A surface that mixes positive charge with exposed hydrophobic groups asks two things of a binder: it must accommodate lysines and arginines while covering the nonpolar patches between them. The site considered here, on a bacterial DUF6883 domain-containing protein, posed that problem to a three-helix minibinder of 78 residues. All structures were computed, and every change in binding reflects how a structure prediction model rated the variant's interface, with nothing measured.

The target sequence, possibly one domain of the protein: MNRLPNAYLAVVDESKVNAYLLSESHPAGRAKAAFFRRHGFRVAAWEVLRDALIVHGRTADVVSTIETPFGTKYILEGTLAAPDGRSPRLRTVWFVTTGETSLRLVTAYPAVGGEK

The starting binder: DADDLREQLRAMRELYEYVRARSSSESKREKIVFSDYRRLYARTRSALARGASKREYEKLLDEIYKVRAELEELLEEQ

The two are predicted to dock like this:
């Protein structure tokens, strides 16, 4: 079982949630916002998505680790507990800068058809 | 499922164009990701035009999500 190292230090910035993941106006992210909103996530209670993503970061399996000169990326796959009562499978991407311990969320997207 | 694939294909193209407009010089990684985008776009258009199995549509959708994530990562690395 591969878990995200130092997962208790995982951070999801409010701007990542409100300005990107749930933003209907961001040209790079609005289709992604449709996915989260379809599952009941809302800007007014953005903390619900933040907390669900942190739980995902602590419980999902690490399916890829990519080391770079200035940090390490981790790709995780597991279920996301959603307000609509469903638990869709989600991939999340986390990054930790070399010399730091806090992991920040980079992005998230649905996992389709299981792993491949 | 064809409708979902069409929607996600449009989203991937919009993201690609957004990333491309912000690229000042194509790094080796950017070249690889942009090539993957172009190949996947063509494969998806072909599958939609001829009609494909549910399994092929699902595989293409999963690949689109992955290429979209790589494009998003390029925005983070600027």
């Amino acid at each position: 079982m591969n878990r995200l190292p130092n997962a208790y230090l995982a951070v999801v910035d409010e701007s990542k949630v409100n300005a990107y993941l749930l933003s209907e106006s961001h040209p790079a992210g609005r289709a992604k916002a449709a996915f989260f909103r379809r599952h009941g996530f809302r800007v007014a209670a953005w903390e619900v998505l933040r907390d669900a993503l942190i739980v995902h970061g602590r419980t999902a399996d690490v399916v890829s680790t990519i080391e770079t000169p200035f940090g390490t990326k981790y790709i995780l796959e597991g279920t996301l507990a959603a307000p609509d009562g469903r638990s869709p499978r989600l991939r999340t991407v986390w990054f930790v800068t070399t010399g730091e311990t806090s992991l920040r969320l980079v992005t998230a997207y649905p996992a389709v058809g299981g792993e491949k | 499922d064809a409708d979902d694939l069409r929607e996600q294909l449009r989203a991937m193209r919009e993201l690609y164009e957004y990333v491309r407009a912000r690229s000042s010089s194509e790094s080796k990684r950017e070249k690889i990701v942009f090539s993957d985008y172009r190949r996947l776009y063509a494969r998806t258009r072909s599958a939609l035009a001829r009609g494909a199995s549910k399994r092929e549509y699902e595989k293409l959708l999963d690949e689109i999500y992955k290429v979209r994530a790589e494009l998003e990562e390029l925005l983070e690395e600027q």

The binder's first helix lay against a target loop around Pro27 and Ala28, while its third helix ran across the target's strands. Each round mutated the parent sequence, meaning the best binder found up to that point.

The first round changed Glu14 to Tyr, Leu15 to Ile and Glu72 to Trp. Glu14 had formed a salt bridge with target Arg30, and Leu15 had rested on target Ala28. Glu72 had hydrogen-bonded to the target's Tyr20 and Thr107 while pairing with its Lys32. The variant scored far below the parent sequence and could not be placed reliably on the target. A bulky, neutral tryptophan cannot reproduce a carboxylate's polar network, which was one plausible cause.

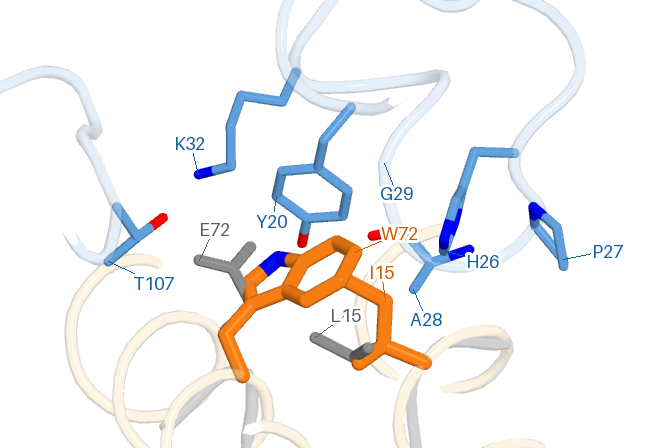
Glu72 to Trp and Leu15 to Ile, overlaid on the parent's pose near target Tyr20, Ala28, Lys32 and Thr107, with old side chains gray, new ones orange and target residues blue. Throughout, dashed lines are the polar contacts of just the one model drawn; only those that persist from model to model count as bonds in the text.

Next came Tyr65 to Leu, Glu72 to Asn and Glu76 to Asp, all in the third helix. Alongside the Glu72 network, Tyr65 had covered target Tyr109, Pro110 and Val112, and Glu76 had paired with target Lys16 and Arg104. The score fell far below the parent's, with no dependable binding mode. Each replacement was smaller than the original and may have fallen short of its partners.

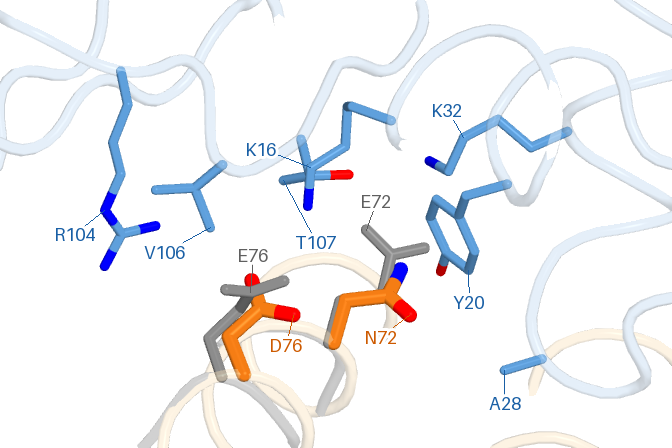
Glu76 to Asp and Glu72 to Asn, overlaid on the parent's pose near target Lys16, Tyr20, Lys32, Arg104 and Thr107.

Round three combined Tyr18 to Phe, Lys31 to Leu and Lys66 to Gln. Tyr18 had leaned on target Pro27, Lys31 had no consistent partner, and Lys66 had sat near the similarly charged target Arg91. This set scored far below the parent, and its placement was uncertain. Removing a like-charge pairing might have been expected to help, so the contacts offered no clear explanation.

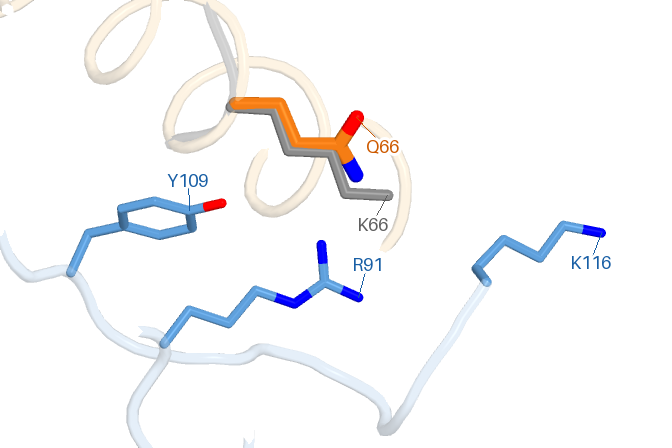
Lys66 to Gln, overlaid on the parent's pose beside target Arg91, Tyr109 and Lys116.

In the fourth round, Glu14 to Ala and Glu73 to Phe replaced residues that had formed salt bridges with the target's Arg30 and Lys73, respectively. The pair scored far below the parent and yielded no well-defined complex. Giving up two acids against a basic surface may have been too costly in this particular sequence.

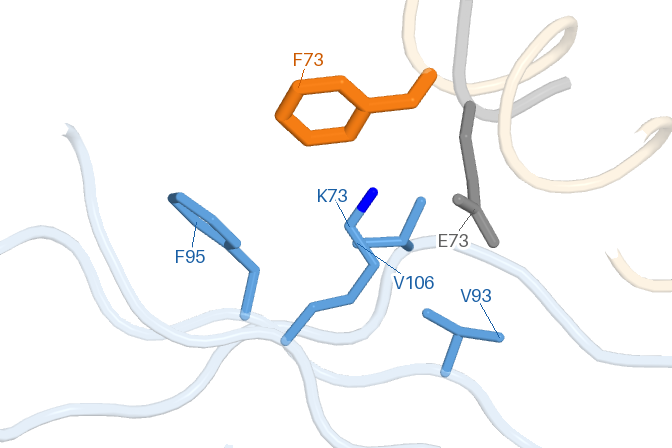
Glu73 to Phe, with target Lys73, Val93, Phe95 and Val106.

Arg29 to Asp and Tyr65 to Ala followed. Arg29, in the second helix, had been close to the positive target Lys73, while Tyr65 had spanned target Tyr109, Pro110 and Val112. Scoring far below the parent, the variant had no trustworthy docking position. As with leucine earlier, losing the broad aromatic ring was a likely contributor, although the effect of the charge reversal could not be separated from it.

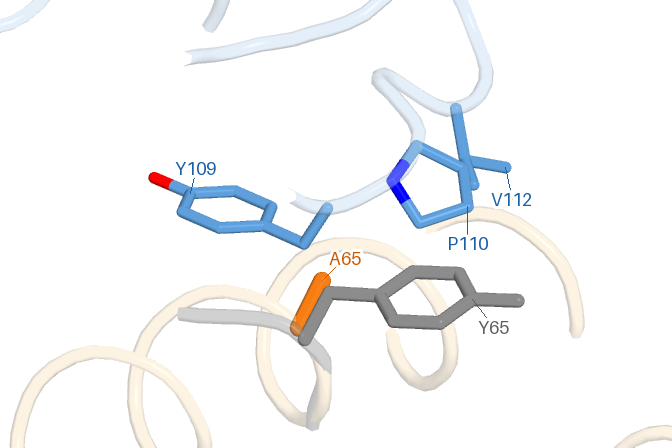
Tyr65 to Ala, overlaid on the parent's pose against target Tyr109, Pro110 and Val112.

The sixth round changed Ala69 to Asn and Glu76 to Leu. Ala69 had fitted against target Tyr109, and Glu76 had bridged target Lys16 and Arg104. The result landed far below the parent, with the binder's position unresolved. Leucine could not complement the two positive charges, and asparagine may have crowded a spot suited to a methyl group.

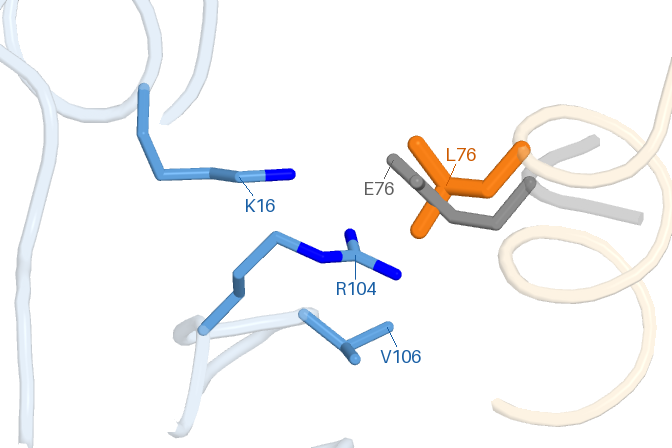
Glu76 to Leu, with target Lys16, Arg104 and Val106.

Round seven introduced Gln8 to Asn, Glu73 to Phe and Glu77 to Thr. Of the old residues, only Glu73 had a steady partner, target Lys73. The variant scored above the parent and became the new parent sequence. Phe73 lay against the target's Lys73 and Phe95, Thr77 also met that phenylalanine, and Asn8 grazed target Ala31. The binder shifted, so that its Glu70 took over the salt bridge to target Lys73 and its Glu14 replaced Tyr18 against target Pro27. Covering a hydrophobic patch while preserving the charge pair probably helped. Since Phe73 had also appeared in round four, its value seemed to depend on the accompanying mutations.

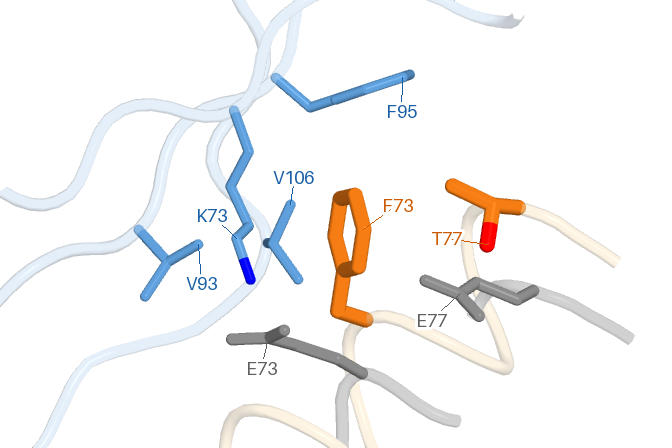
Glu73 to Phe and Glu77 to Thr, with target Lys73, Val93, Phe95 and Val106.

The eighth round tried Leu15 to Trp and Phe73 to Pro. Leu15 had touched target Ala28, and Phe73 had covered target Lys73 and Phe95. The score dropped far below the new parent's, and no reliable complex emerged. Proline lacks the backbone hydrogen that a helix needs and probably distorted this one, while tryptophan may have been too large beside the loop.

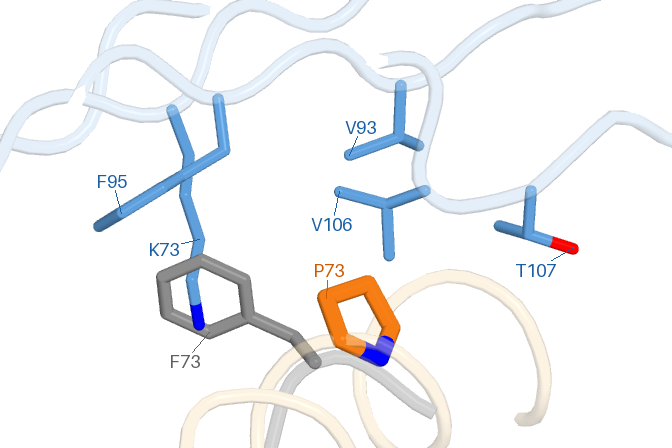
Phe73 to Pro, with target Lys73, Val93, Phe95, Val106 and Thr107.

Glu7 to Ala, Arg68 to Phe and Glu72 to Asp came next. Glu7 had rested on target Ala31, Arg68 had hydrogen-bonded to the backbone of target Ala28 near target Lys32, and Glu72 had held its polar network. Together they scored far below the parent. Ala7 made no steady contact and Phe68 only brushed the target, but Asp72 kept all the glutamate's partners. The lost contacts or a strained reach by the shorter acid could have been responsible, since keeping the same partners does not guarantee equally good geometry.

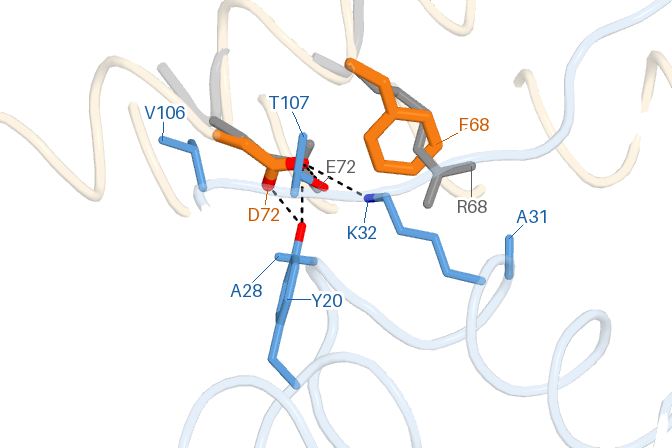
Glu72 to Asp and Arg68 to Phe, with target Tyr20, Ala28, Lys32 and Thr107.

Round ten changed Glu14 to Ala and Leu15 to Phe. Glu14 had touched target Pro27 and paired with target Arg30, and Leu15 had sat on target Ala28. This variant scored above the parent and replaced it. Ala14 and Phe15 retained the contacts with Pro27 and Ala28, respectively, though the salt bridge was gone. The binder's Tyr18 regained target Pro27 and settled against target His26 with a hydrogen bond. A closer fit to the loop may have outweighed the lost charge pair. Both mutations from round four were now in the parent sequence, showing how much context could matter.

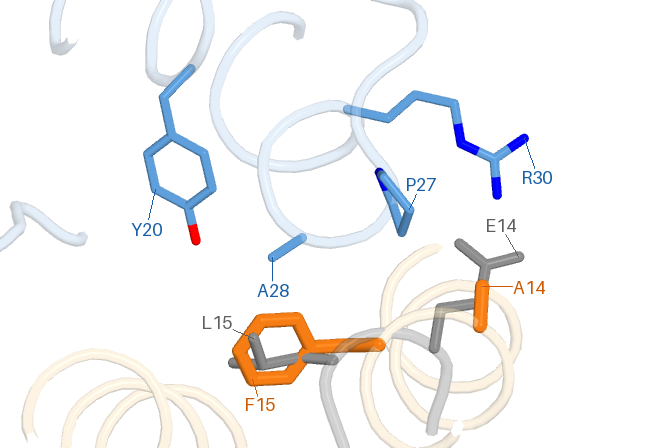
Leu15 to Phe and Glu14 to Ala, with target Tyr20, Pro27, Ala28 and Arg30.

The eleventh round combined Phe15 to Leu, Glu58 to Leu and Arg68 to Gln. Phe15 had contacted target Ala28 and Glu58 target Val112, while Arg68 by now only skimmed target Ala28, Ala31 and Lys32. The score rose far above the parent's, and all three mutations were carried forward. Leu15 stayed on Ala28, Leu58 met Val112, and Gln68 lightly touched Lys32. The binder's Ala11 and Ala14 also reached target Ala28, although Tyr18 lost its hydrogen bond and its contact with target Pro27, and Lys66 parted from target Tyr109. Leucine plausibly suited the nonpolar valine better than glutamate had, and glutamine removed a positive charge near a lysine, but no single mutation could be credited.

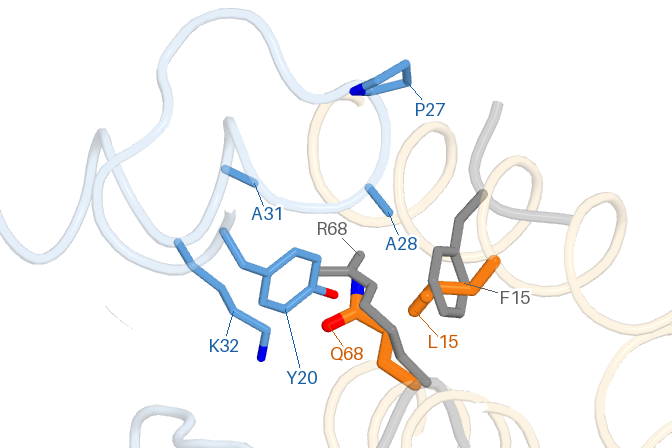
Phe15 to Leu and Arg68 to Gln, with target Pro27, Ala28, Ala31 and Lys32.

Ile64 to Val and Lys66 to Arg made up round twelve. Ile64 had no regular target contact, and Lys66 had remained near target Arg91. The variant scored about level with the parent, which was retained. Val64 likewise had no steady partner and Arg66 kept a positive charge near Arg91, so the interface chemistry was probably little altered.

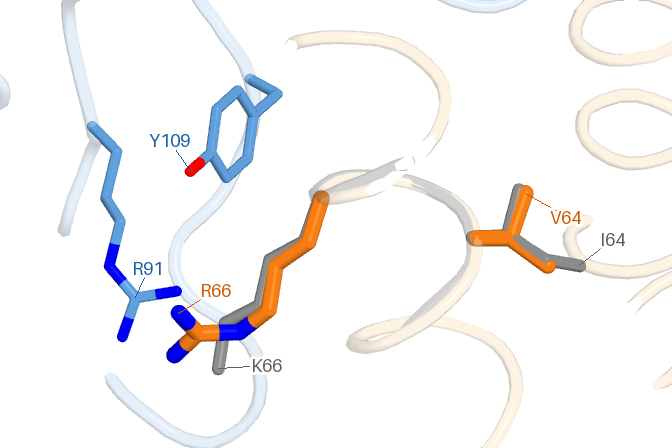
Lys66 to Arg and Ile64 to Val, with target Arg91 and Tyr109.

The next round changed Asp4 to Gln, Leu61 to Ile and Lys66 to Leu. Asp4 had grazed target Arg38, Leu61 had pressed on target Val112, and Lys66 had neighbored target Arg91. This combination came in far below the parent, without a credible placement. Isoleucine branches closer to the backbone and may have fitted the valine poorly, or the loss of lysine may have mattered.

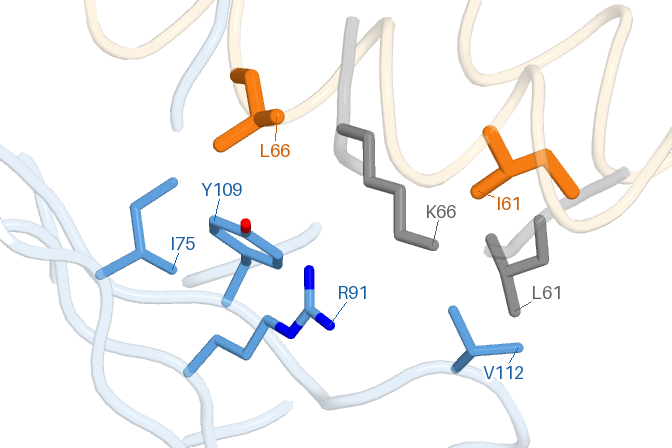
Lys66 to Leu and Leu61 to Ile, with target Ile75, Arg91, Tyr109 and Val112.

Round fourteen tested Leu58 to Met, Lys66 to Asp and Glu70 to Tyr. Leu58 had covered target Val112, Lys66 had faced target Arg91, and Glu70 had paired with target Lys73. The variant scored far below the parent, leaving its binding geometry undetermined. Aspartate could in principle have attracted the arginine, but losing the Glu70 salt bridge may have outweighed any such benefit.

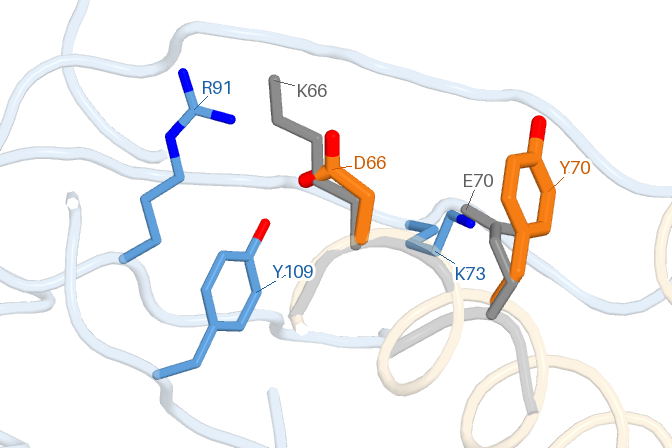
Glu70 to Tyr and Lys66 to Asp, overlaid on the parent's pose near target Lys73, Arg91 and Tyr109.

Ala11 to Met was then paired with Lys66 to Met. Ala11 had nestled against target Ala28, with Lys66 still near target Arg91. The pair scored far below the parent and could not be docked with confidence. Methionine may have been too long for the space beside the loop. Every variant lacking a positive charge at binder position 66 had also fared badly, a pattern that the contacts did not explain and no round isolated.

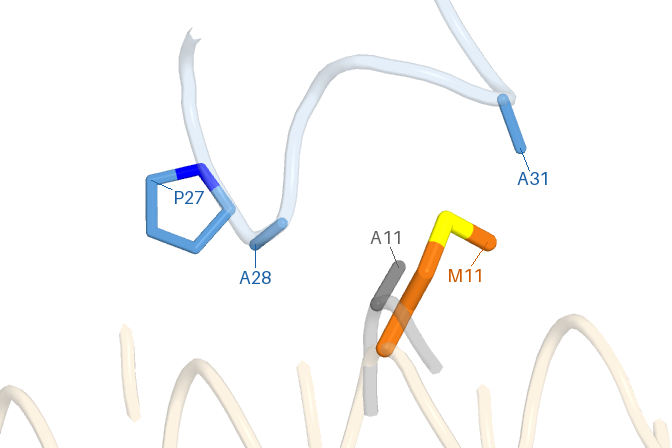
Ala11 to Met, with target Pro27, Ala28 and Ala31.

Round sixteen changed Tyr41 to Arg in the second helix and Lys54 to Arg in the third, where neither old residue had steadily touched the target. The score was essentially unchanged, and the parent sequence stayed. Neither arginine found a lasting partner, consistent with both positions lying outside the interface.

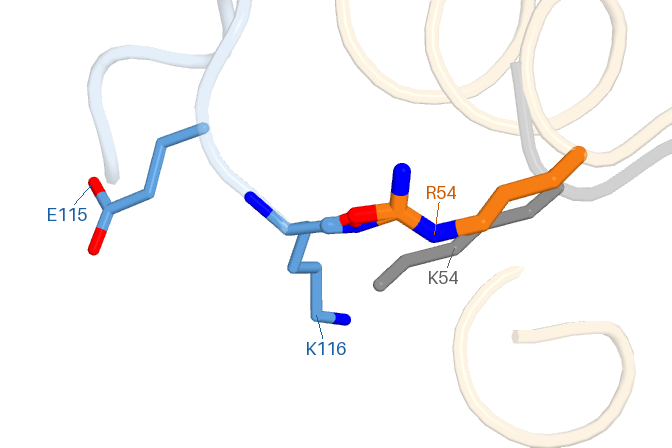
Lys54 to Arg, with target Glu115 and Lys116.

The best design was therefore the one from round eleven, which scored far above the start and had a confidently predicted interface. It carried Gln8 to Asn, Glu14 to Ala, Glu58 to Leu, Arg68 to Gln, Glu73 to Phe and Glu77 to Thr.

Its sequence: DADDLRENLRAMRALYEYVRARSSSESKREKIVFSDYRRLYARTRSALARGASKREYLKLLDEIYKVQAELEFLLETQ

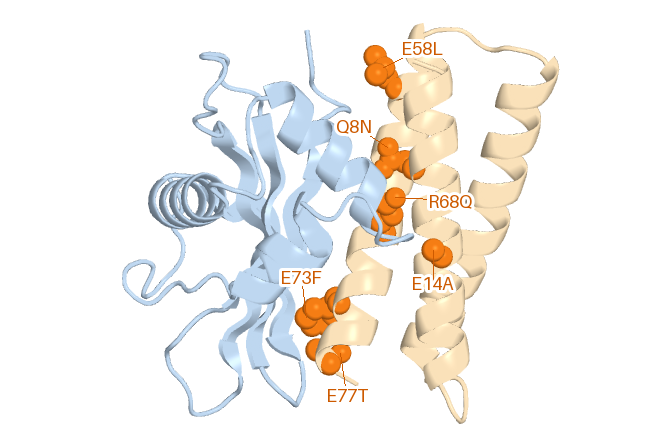
The final complex, with the target pale blue, the binder pale orange and side chains that differ from the start shown as orange spheres.

Overall, the predictions favored a third helix that matched nonpolar patches and charges in turn. Binder Leu58, Leu61, an aromatic Tyr65 and a small Ala69 covered the target's Tyr109, Pro110 and Val112. Phe73 and Thr77 covered target Phe95, with the binder's ring also reaching target Thr68 and Val106. Among these sat three glutamates: Glu70 for target Lys73, Glu72 for target Tyr20, Lys32 and Thr107, and Glu76 for target Lys16 and Arg104. On the first helix, small Ala11 and Ala14, together with Leu15 and Tyr18, fitted the target loop from His26 to Ala28, while Glu7 paired with target Arg30. The best predicted binding also came with a neutral glutamine at binder position 68 and a positive residue at 66.

Because mutations always came in groups, the warnings remained inferences. The predictions disfavored shortening or neutralizing those three glutamates, removing the ring at binder position 65, enlarging position 11, losing the positive charge at 66 and placing proline in the third helix.